# Reading the interface between a minibinder and an Alistipes lipocalin-like protein

The starting design is a 93-residue minibinder that rests its second and fourth helices against the strands and loops of a lipocalin-like domain-containing protein from Alistipes.

Target sequence: MKTLPIRLRLLLGAAVLLTGCFEKSGTYGPDPGEAILALTAHGWETEHPDGPGTIKETWTFRPIGNGRTELLRTHGDGSEERSETFFLWEYVGPNYNVLYIAAENLRSCYWAVEELTHGTLTVRKSFIDPDLVTSGDYSERIRFSAVR

Starting design: GEEDRRRFKALLTPEFIWQVKTAVRKLIDASDAGEDYTEQLGTAQRYRAELQRRIAEAAPLAGSLELPDDLRAARHLSRFVSHIVDVKAAELQ

Predicted complex (target, then binder):
Amino acid sequence: MKTLPIRLRLLLGAAVLLTGCFEKSGTYGPDPGEAILALTAHGWETEHPDGPGTIKETWTFRPIGNGRTELLRTHGDGSEERSETFFLWEYVGPNYNVLYIAAENLRSCYWAVEELTHGTLTVRKSFIDPDLVTSGDYSERIRFSAVR
Amino acid sequence: GEEDRRRFKALLTPEFIWQVKTAVRKLIDASDAGEDYTEQLGTAQRYRAELQRRIAEAAPLAGSLELPDDLRAARHLSRFVSHIVDVKAAELQ
């Protein structure tokens, strides 16, 4: 039996990837690759009060399982501070709806993913093992918007 | 028990875990910058080995469910460090 030439095998591989990307825009699906693609396609931004000022968080997930968080703190006087943190992440469990987040300088936590679309990521956070978590142990909803 | 909790925490301290994460970050940064990362690779390899040793010692102490999050975090980090170290070691050859 003849093996396919390397050029033909690479072409077939590229065609499969293009077809997958084309078919599944903006919707969280059960396909493991789709969950990772949806999460890693955008930076995810949220903003919330911090005393008299604000904090803007931007989370960028890389497919290999690392990422960076950028914080922009704006104080009451209008001055700004920026910081950046390295983190590791993975989906846990078979349903691709819980993220395990390990930031470089923070205690690891879980994000229960409630919504992941083309433009929106909605989560609740907990420090407790998903096998032990009750509804009372999760944070309020945190909504992120996709950014480029 | 309380003694097992103290021993577990002494093995997988936040400071040690941070040092492991920092070693991985420094290796990735040097590699991304196109620098000679031989030193950062060696440091990450030593932290990989020490992390694996501490996980093996800590695992029996986490028999209660009260500590499984910290052990899972350490195991995740160990898998990530091992993957990165193996990839970067292969690139030097």

On binder helix 2, Trp18, Lys21, Thr22 and Arg25 gather around target Glu104, while Ile28 meets target Phe86. On helix 4, Arg72 and Arg79 form salt bridges with target Asp129 and Glu90 respectively, and Phe80 lies against target Asn66 and Leu88.

All structures and outcomes here are computed predictions, with no binding measured. Each mutant carries one mutation in the binder and is compared with the reference, the best design up to that point.

## 1. W18N

Is W18N, on helix 2, likely to strengthen binding?

Result: Yes, likely, and by a large margin. Trp18 leans against target loop residues Glu104 and Asn105. The smaller Asn18 hydrogen-bonds to both the backbone and side chain of Asn105, and binder Lys21 gains a hydrogen bond to target Ser108. This polar loop seems to suit a compact amide better than a bulky ring. The mutant becomes the reference.

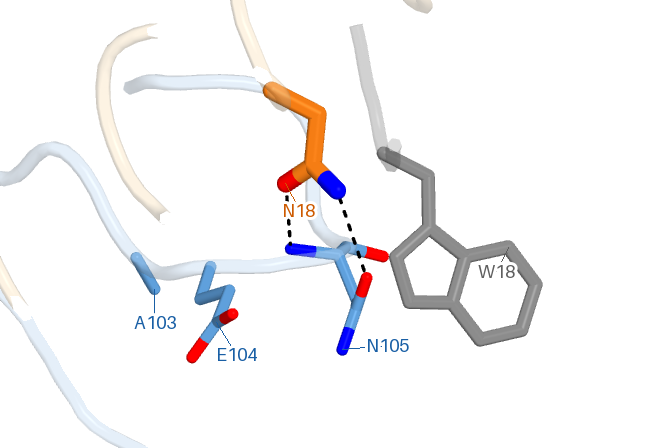
W18N beside target Ala103, Glu104 and Asn105, with the old side chain gray, the new one orange and target residues blue. Throughout, dashed lines are the polar contacts of just the one model drawn; the text goes by what most predictions agree on, which may be fewer bonds.

## 2. N18Y

Is the binder predicted to bind the target better with N18Y?

Result: No, far worse. Tyr18 rests against target Glu104 and Asn105 much as tryptophan does, and the hydrogen bonds to Asn105 disappear. This supports the inference that aromatic bulk cannot replace a short polar partner here. Asn18 stays.

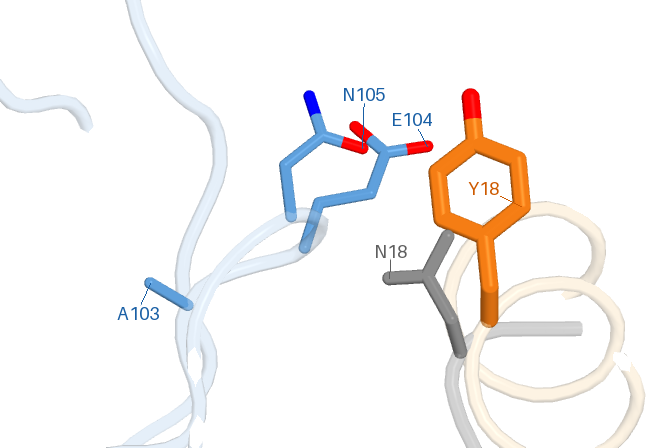
N18Y with target Ala103, Glu104 and Asn105.

## 3. K21F

What is the predicted effect of K21F, on helix 2, on binding?

Result: Neutral, with modelled binding essentially unaltered. Lys21 lies along target Ala102 to Glu104 and hydrogen-bonds to Ser108 and the backbones of Ala103 and Leu106. Phe21 gives up those bonds but reaches target Leu88. The binder also shifts, and its His76 leaves target Val92. New nonpolar contact may offset the losses. The reference keeps Lys21.

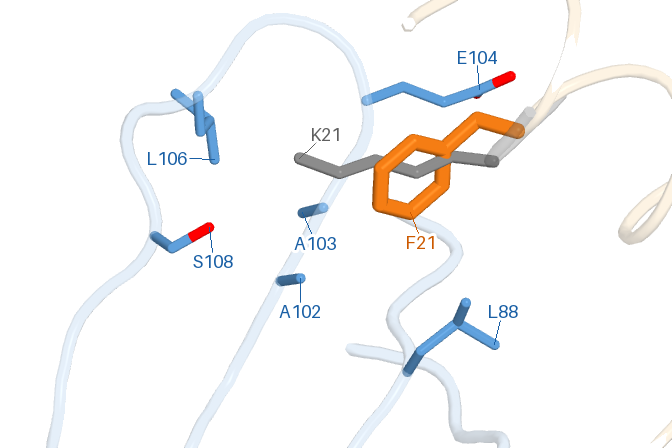
K21F among target Leu88, Ala102, Ala103, Glu104, Leu106 and Ser108.

## 4. D69N

Is D69N, on helix 4, likely to strengthen binding?

Result: Yes, likely. Asp69 touches only Ile128 of the target. Asn69 keeps that contact, adds Leu132 and hydrogen-bonds to the backbones of Phe127 and Asp129, although binder Asn18 loses its packing against target Asn105. Shedding a negative charge beside an acidic loop, while keeping a similar shape, may account for the gain. D69N joins W18N in the reference.

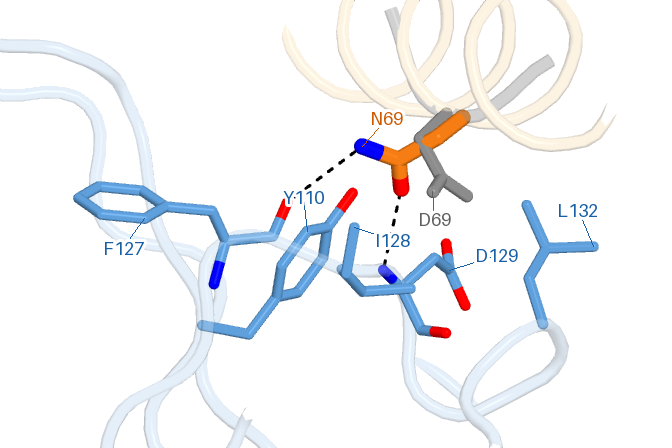
D69N near target Phe127, Ile128, Asp129 and Leu132.

## 5. F80D

Is the binder expected to bind better with F80D, on helix 4?

Result: No, far worse. In the reference, Phe80 covers Gly65 and Leu88 on the target's strands. With Asp80 the binder cannot be placed reliably, so its contacts are unknown. A plausible cause is the cost of pressing a charge against a nonpolar patch. The mutation is dropped.

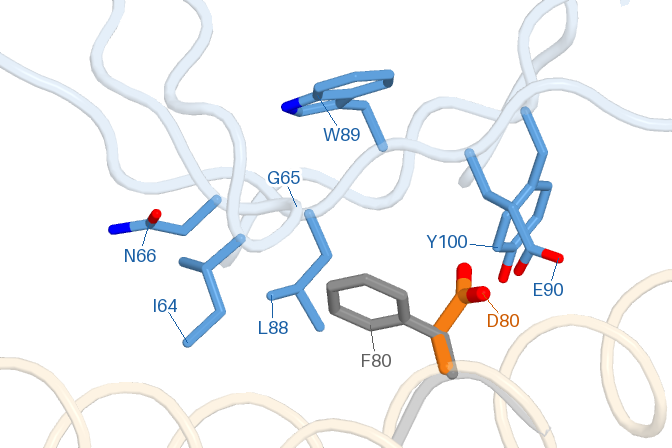
F80D laid onto the reference's pose, with target residues including Gly65, Leu88 and Glu90.

## 6. N69M

How is N69M predicted to affect binding?

Result: Unfavourably, as computed binding suffers. Met69 stays against target Ile128 and Leu132 but lacks the hydrogen bonds that Asn69 makes to the loop backbone. The contacts alone do not establish that this loss causes the decline. Asn69 remains.

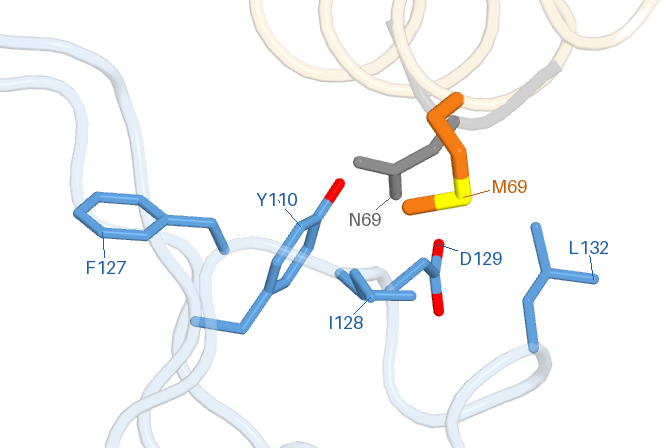
N69M beside target Phe127, Ile128, Asp129 and Leu132.

## 7. F80I

Is F80I likely to strengthen binding?

Result: Yes, the predicted gain is large. Ile80 retains the contacts of Phe80 with target Gly65 and Leu88 and adds Trp89, Glu90 and Tyr100. Elsewhere, binder His76 gains a hydrogen bond to target Glu90, binder Ile84 meets target Gly65, and Asn18 settles back against target Asn105. The smaller, branched hydrophobic side chain may let helix 4 seat more snugly on the strands. The reference now carries W18N, D69N and F80I.

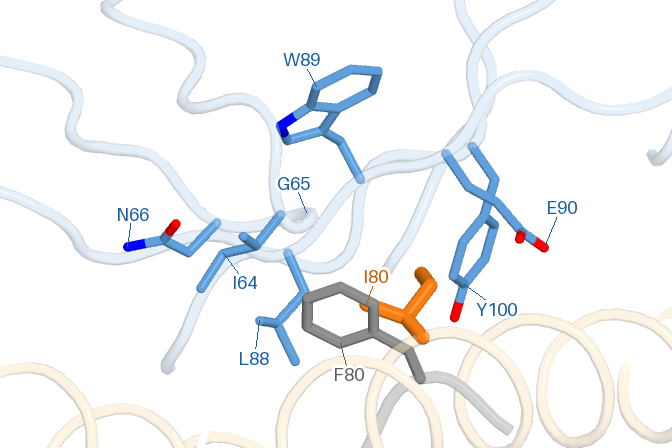
F80I with target Gly65, Leu88, Trp89, Glu90 and Tyr100.

## 8. H83R

Is the binder predicted to bind better with H83R, on helix 4?

Result: No, about the same. His83 sits against target Ile64, whereas Arg83 hydrogen-bonds to that residue's backbone and forms a salt bridge with target Glu90. The polar links may only repay the lost packing and the cost of ordering a long side chain. His83 is kept.

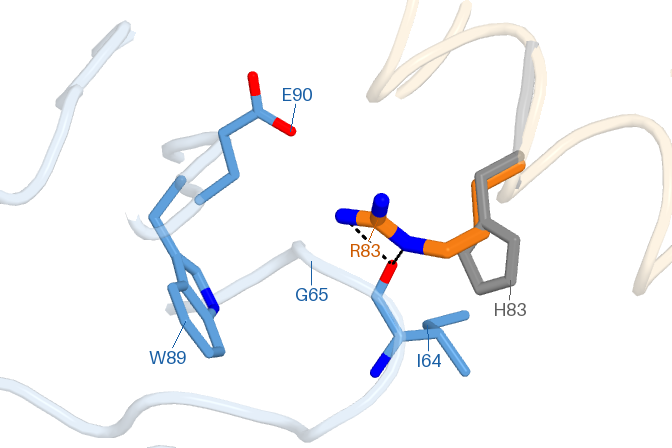
H83R near target Ile64, Gly65, Trp89 and Glu90.

## 9. N69Q

What effect is N69Q expected to have on binding?

Result: A neutral one, with predicted binding little changed. Gln69 preserves contact with target Ile128 and Leu132 and the backbone hydrogen bond to Asp129, but loses the one to Phe127. Binder Asp32 also loses its salt bridge to target Arg62, and binder Arg72 parts from Leu132. The longer amide appears an adequate substitute, but it is not carried forward.

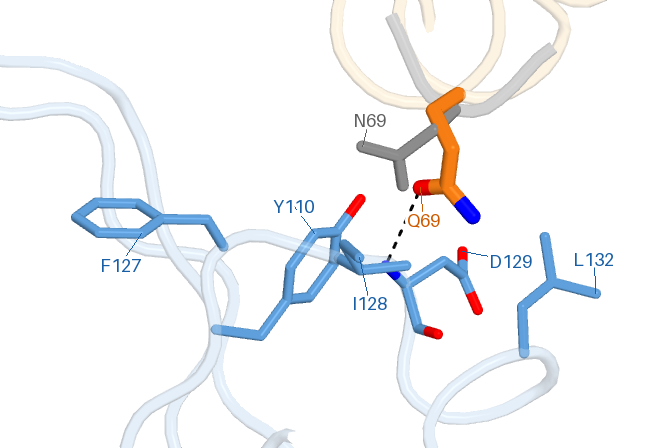
N69Q alongside target Phe127, Ile128, Asp129 and Leu132.

## 10. L65D

Is L65D, on helix 4, likely to strengthen binding?

Result: No, it is probably neutral. Binder Leu65 only grazes target Leu132, and Asp65 makes no lasting contact with the target. The position seems too peripheral for the new charge to matter. The reference is unchanged.

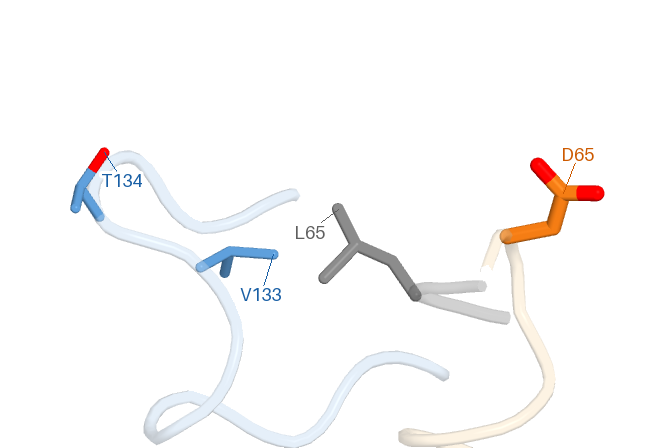
L65D with target Val133 and Thr134.

## 11. I28Y

Does the modelled binder bind better with I28Y, on helix 2?

Result: No, about the same. Both side chains lie against target Asn66 and Phe86, so the larger ring finds no new partner. Binder Asp32 gains a salt bridge to target Arg68, while binder Asn18 and Ile84 lose packing against target Asn105 and Gly65 respectively. These changes may cancel out. Ile28 stays.

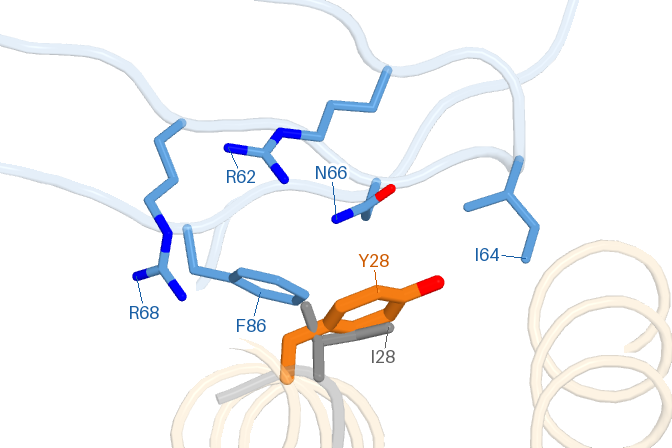
I28Y among target Arg62, Ile64, Asn66, Arg68 and Phe86.

## 12. R79F

How is R79F, on helix 4, predicted to affect binding?

Result: Computed binding is essentially unaltered. Arg79 forms a salt bridge with target Glu90, which Phe79 merely brushes, and binder Ile80 loses touch with target Gly65. The bridge apparently adds little, perhaps because water competes for both charges. The reference retains Arg79.

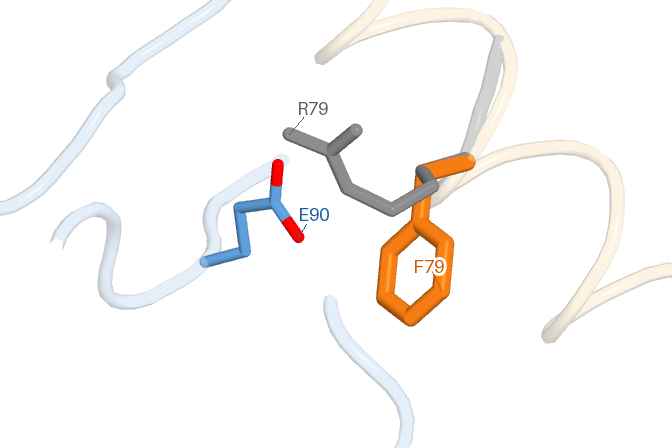
R79F beside target Glu90.

## 13. N69F

Is N69F likely to strengthen binding?

Result: No, it is probably neutral. Phe69 rests on target Ile128 and Leu132 without the backbone hydrogen bonds of Asn69, so those bonds appear dispensable here. Methionine touches the same residues yet falls behind its own reference, which lacks F80I. The contacts do not explain the difference. Asn69 is kept.

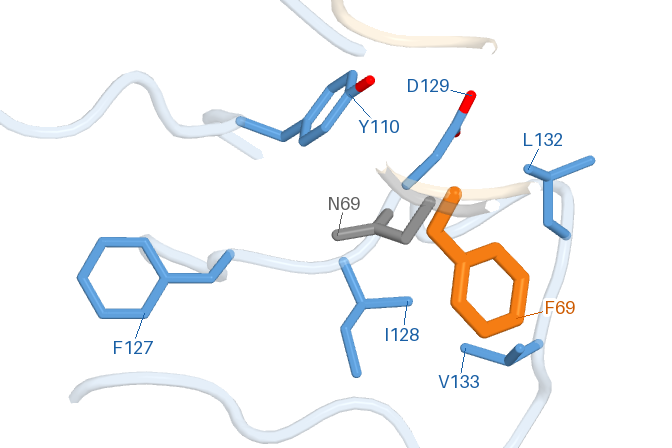
N69F near target Phe127, Ile128, Asp129, Leu132 and Val133.

## 14. R25A

Is the binder expected to bind better with R25A, on helix 2?

Result: No, about the same. Arg25 touches target Phe86 and forms a salt bridge with Glu104, whereas Ala25 keeps only the Phe86 contact. A new salt bridge between binder Asp32 and target Arg68 may compensate, or the original pair may contribute little. Arg25 remains.

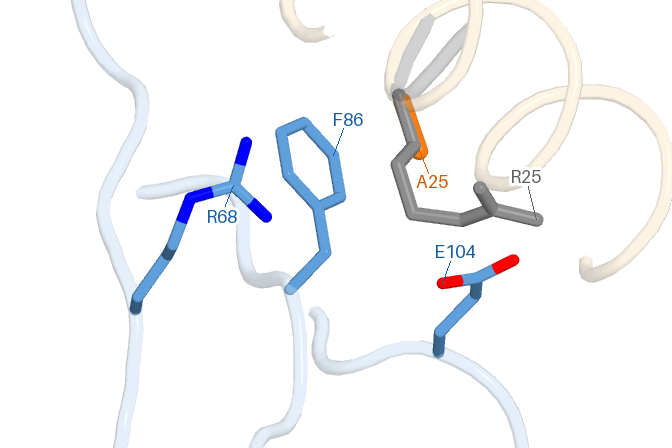
R25A with target Arg68, Phe86 and Glu104.

## 15. V87E

What is the predicted effect of V87E, on helix 4, on binding?

Result: Neutral, with modelled binding much as before. Val87 scarcely reaches target Ile64, while the longer Glu87 lies against it. Extra contact at this edge of the interface seems to be worth little, and the mutation is not adopted.

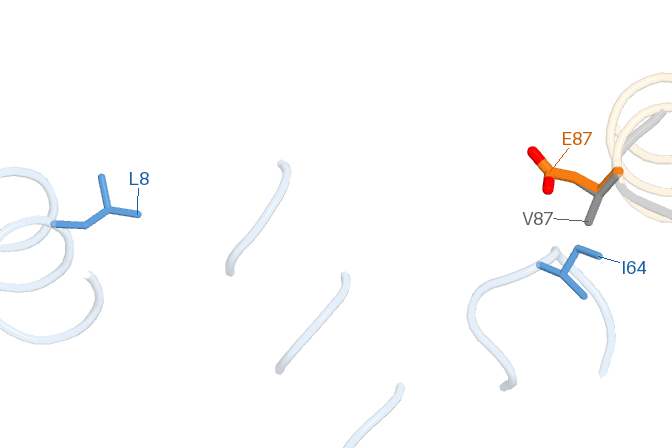
V87E with target Leu8 and Ile64.

## The final design and what the target wants

The best design combines W18N, D69N and F80I. It is predicted to bind far better than the start, and its interface is modelled with confidence.

Final sequence: GEEDRRRFKALLTPEFINQVKTAVRKLIDASDAGEDYTEQLGTAQRYRAELQRRIAEAAPLAGSLELPNDLRAARHLSRIVSHIVDVKAAELQ

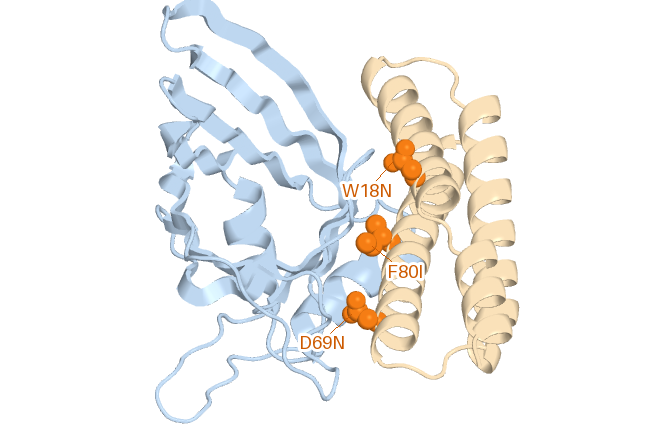
The whole final complex, with the target pale blue, the binder pale orange and the side chains changed by W18N, D69N and F80I as orange spheres.

The predictions favor a hydrophobic anchor on the target's strands, with polar partners for its loops. At binder position 80, branched isoleucine over target Gly65, Leu88 and Tyr100 does far better than phenylalanine. At position 18, they favor a small amide that can hydrogen-bond to target Asn105. At position 69, beside the target loop from Phe127 to Leu132, they favor asparagine, with glutamine and phenylalanine comparable.

Binder positions 21, 25, 28, 65, 79, 83 and 87 each tolerate the single substitution tried, and adding or removing a salt bridge among them makes little predicted difference. The choices to avoid, on these predictions, are large aromatics at 18, aspartate or methionine at 69, and aspartate at 80.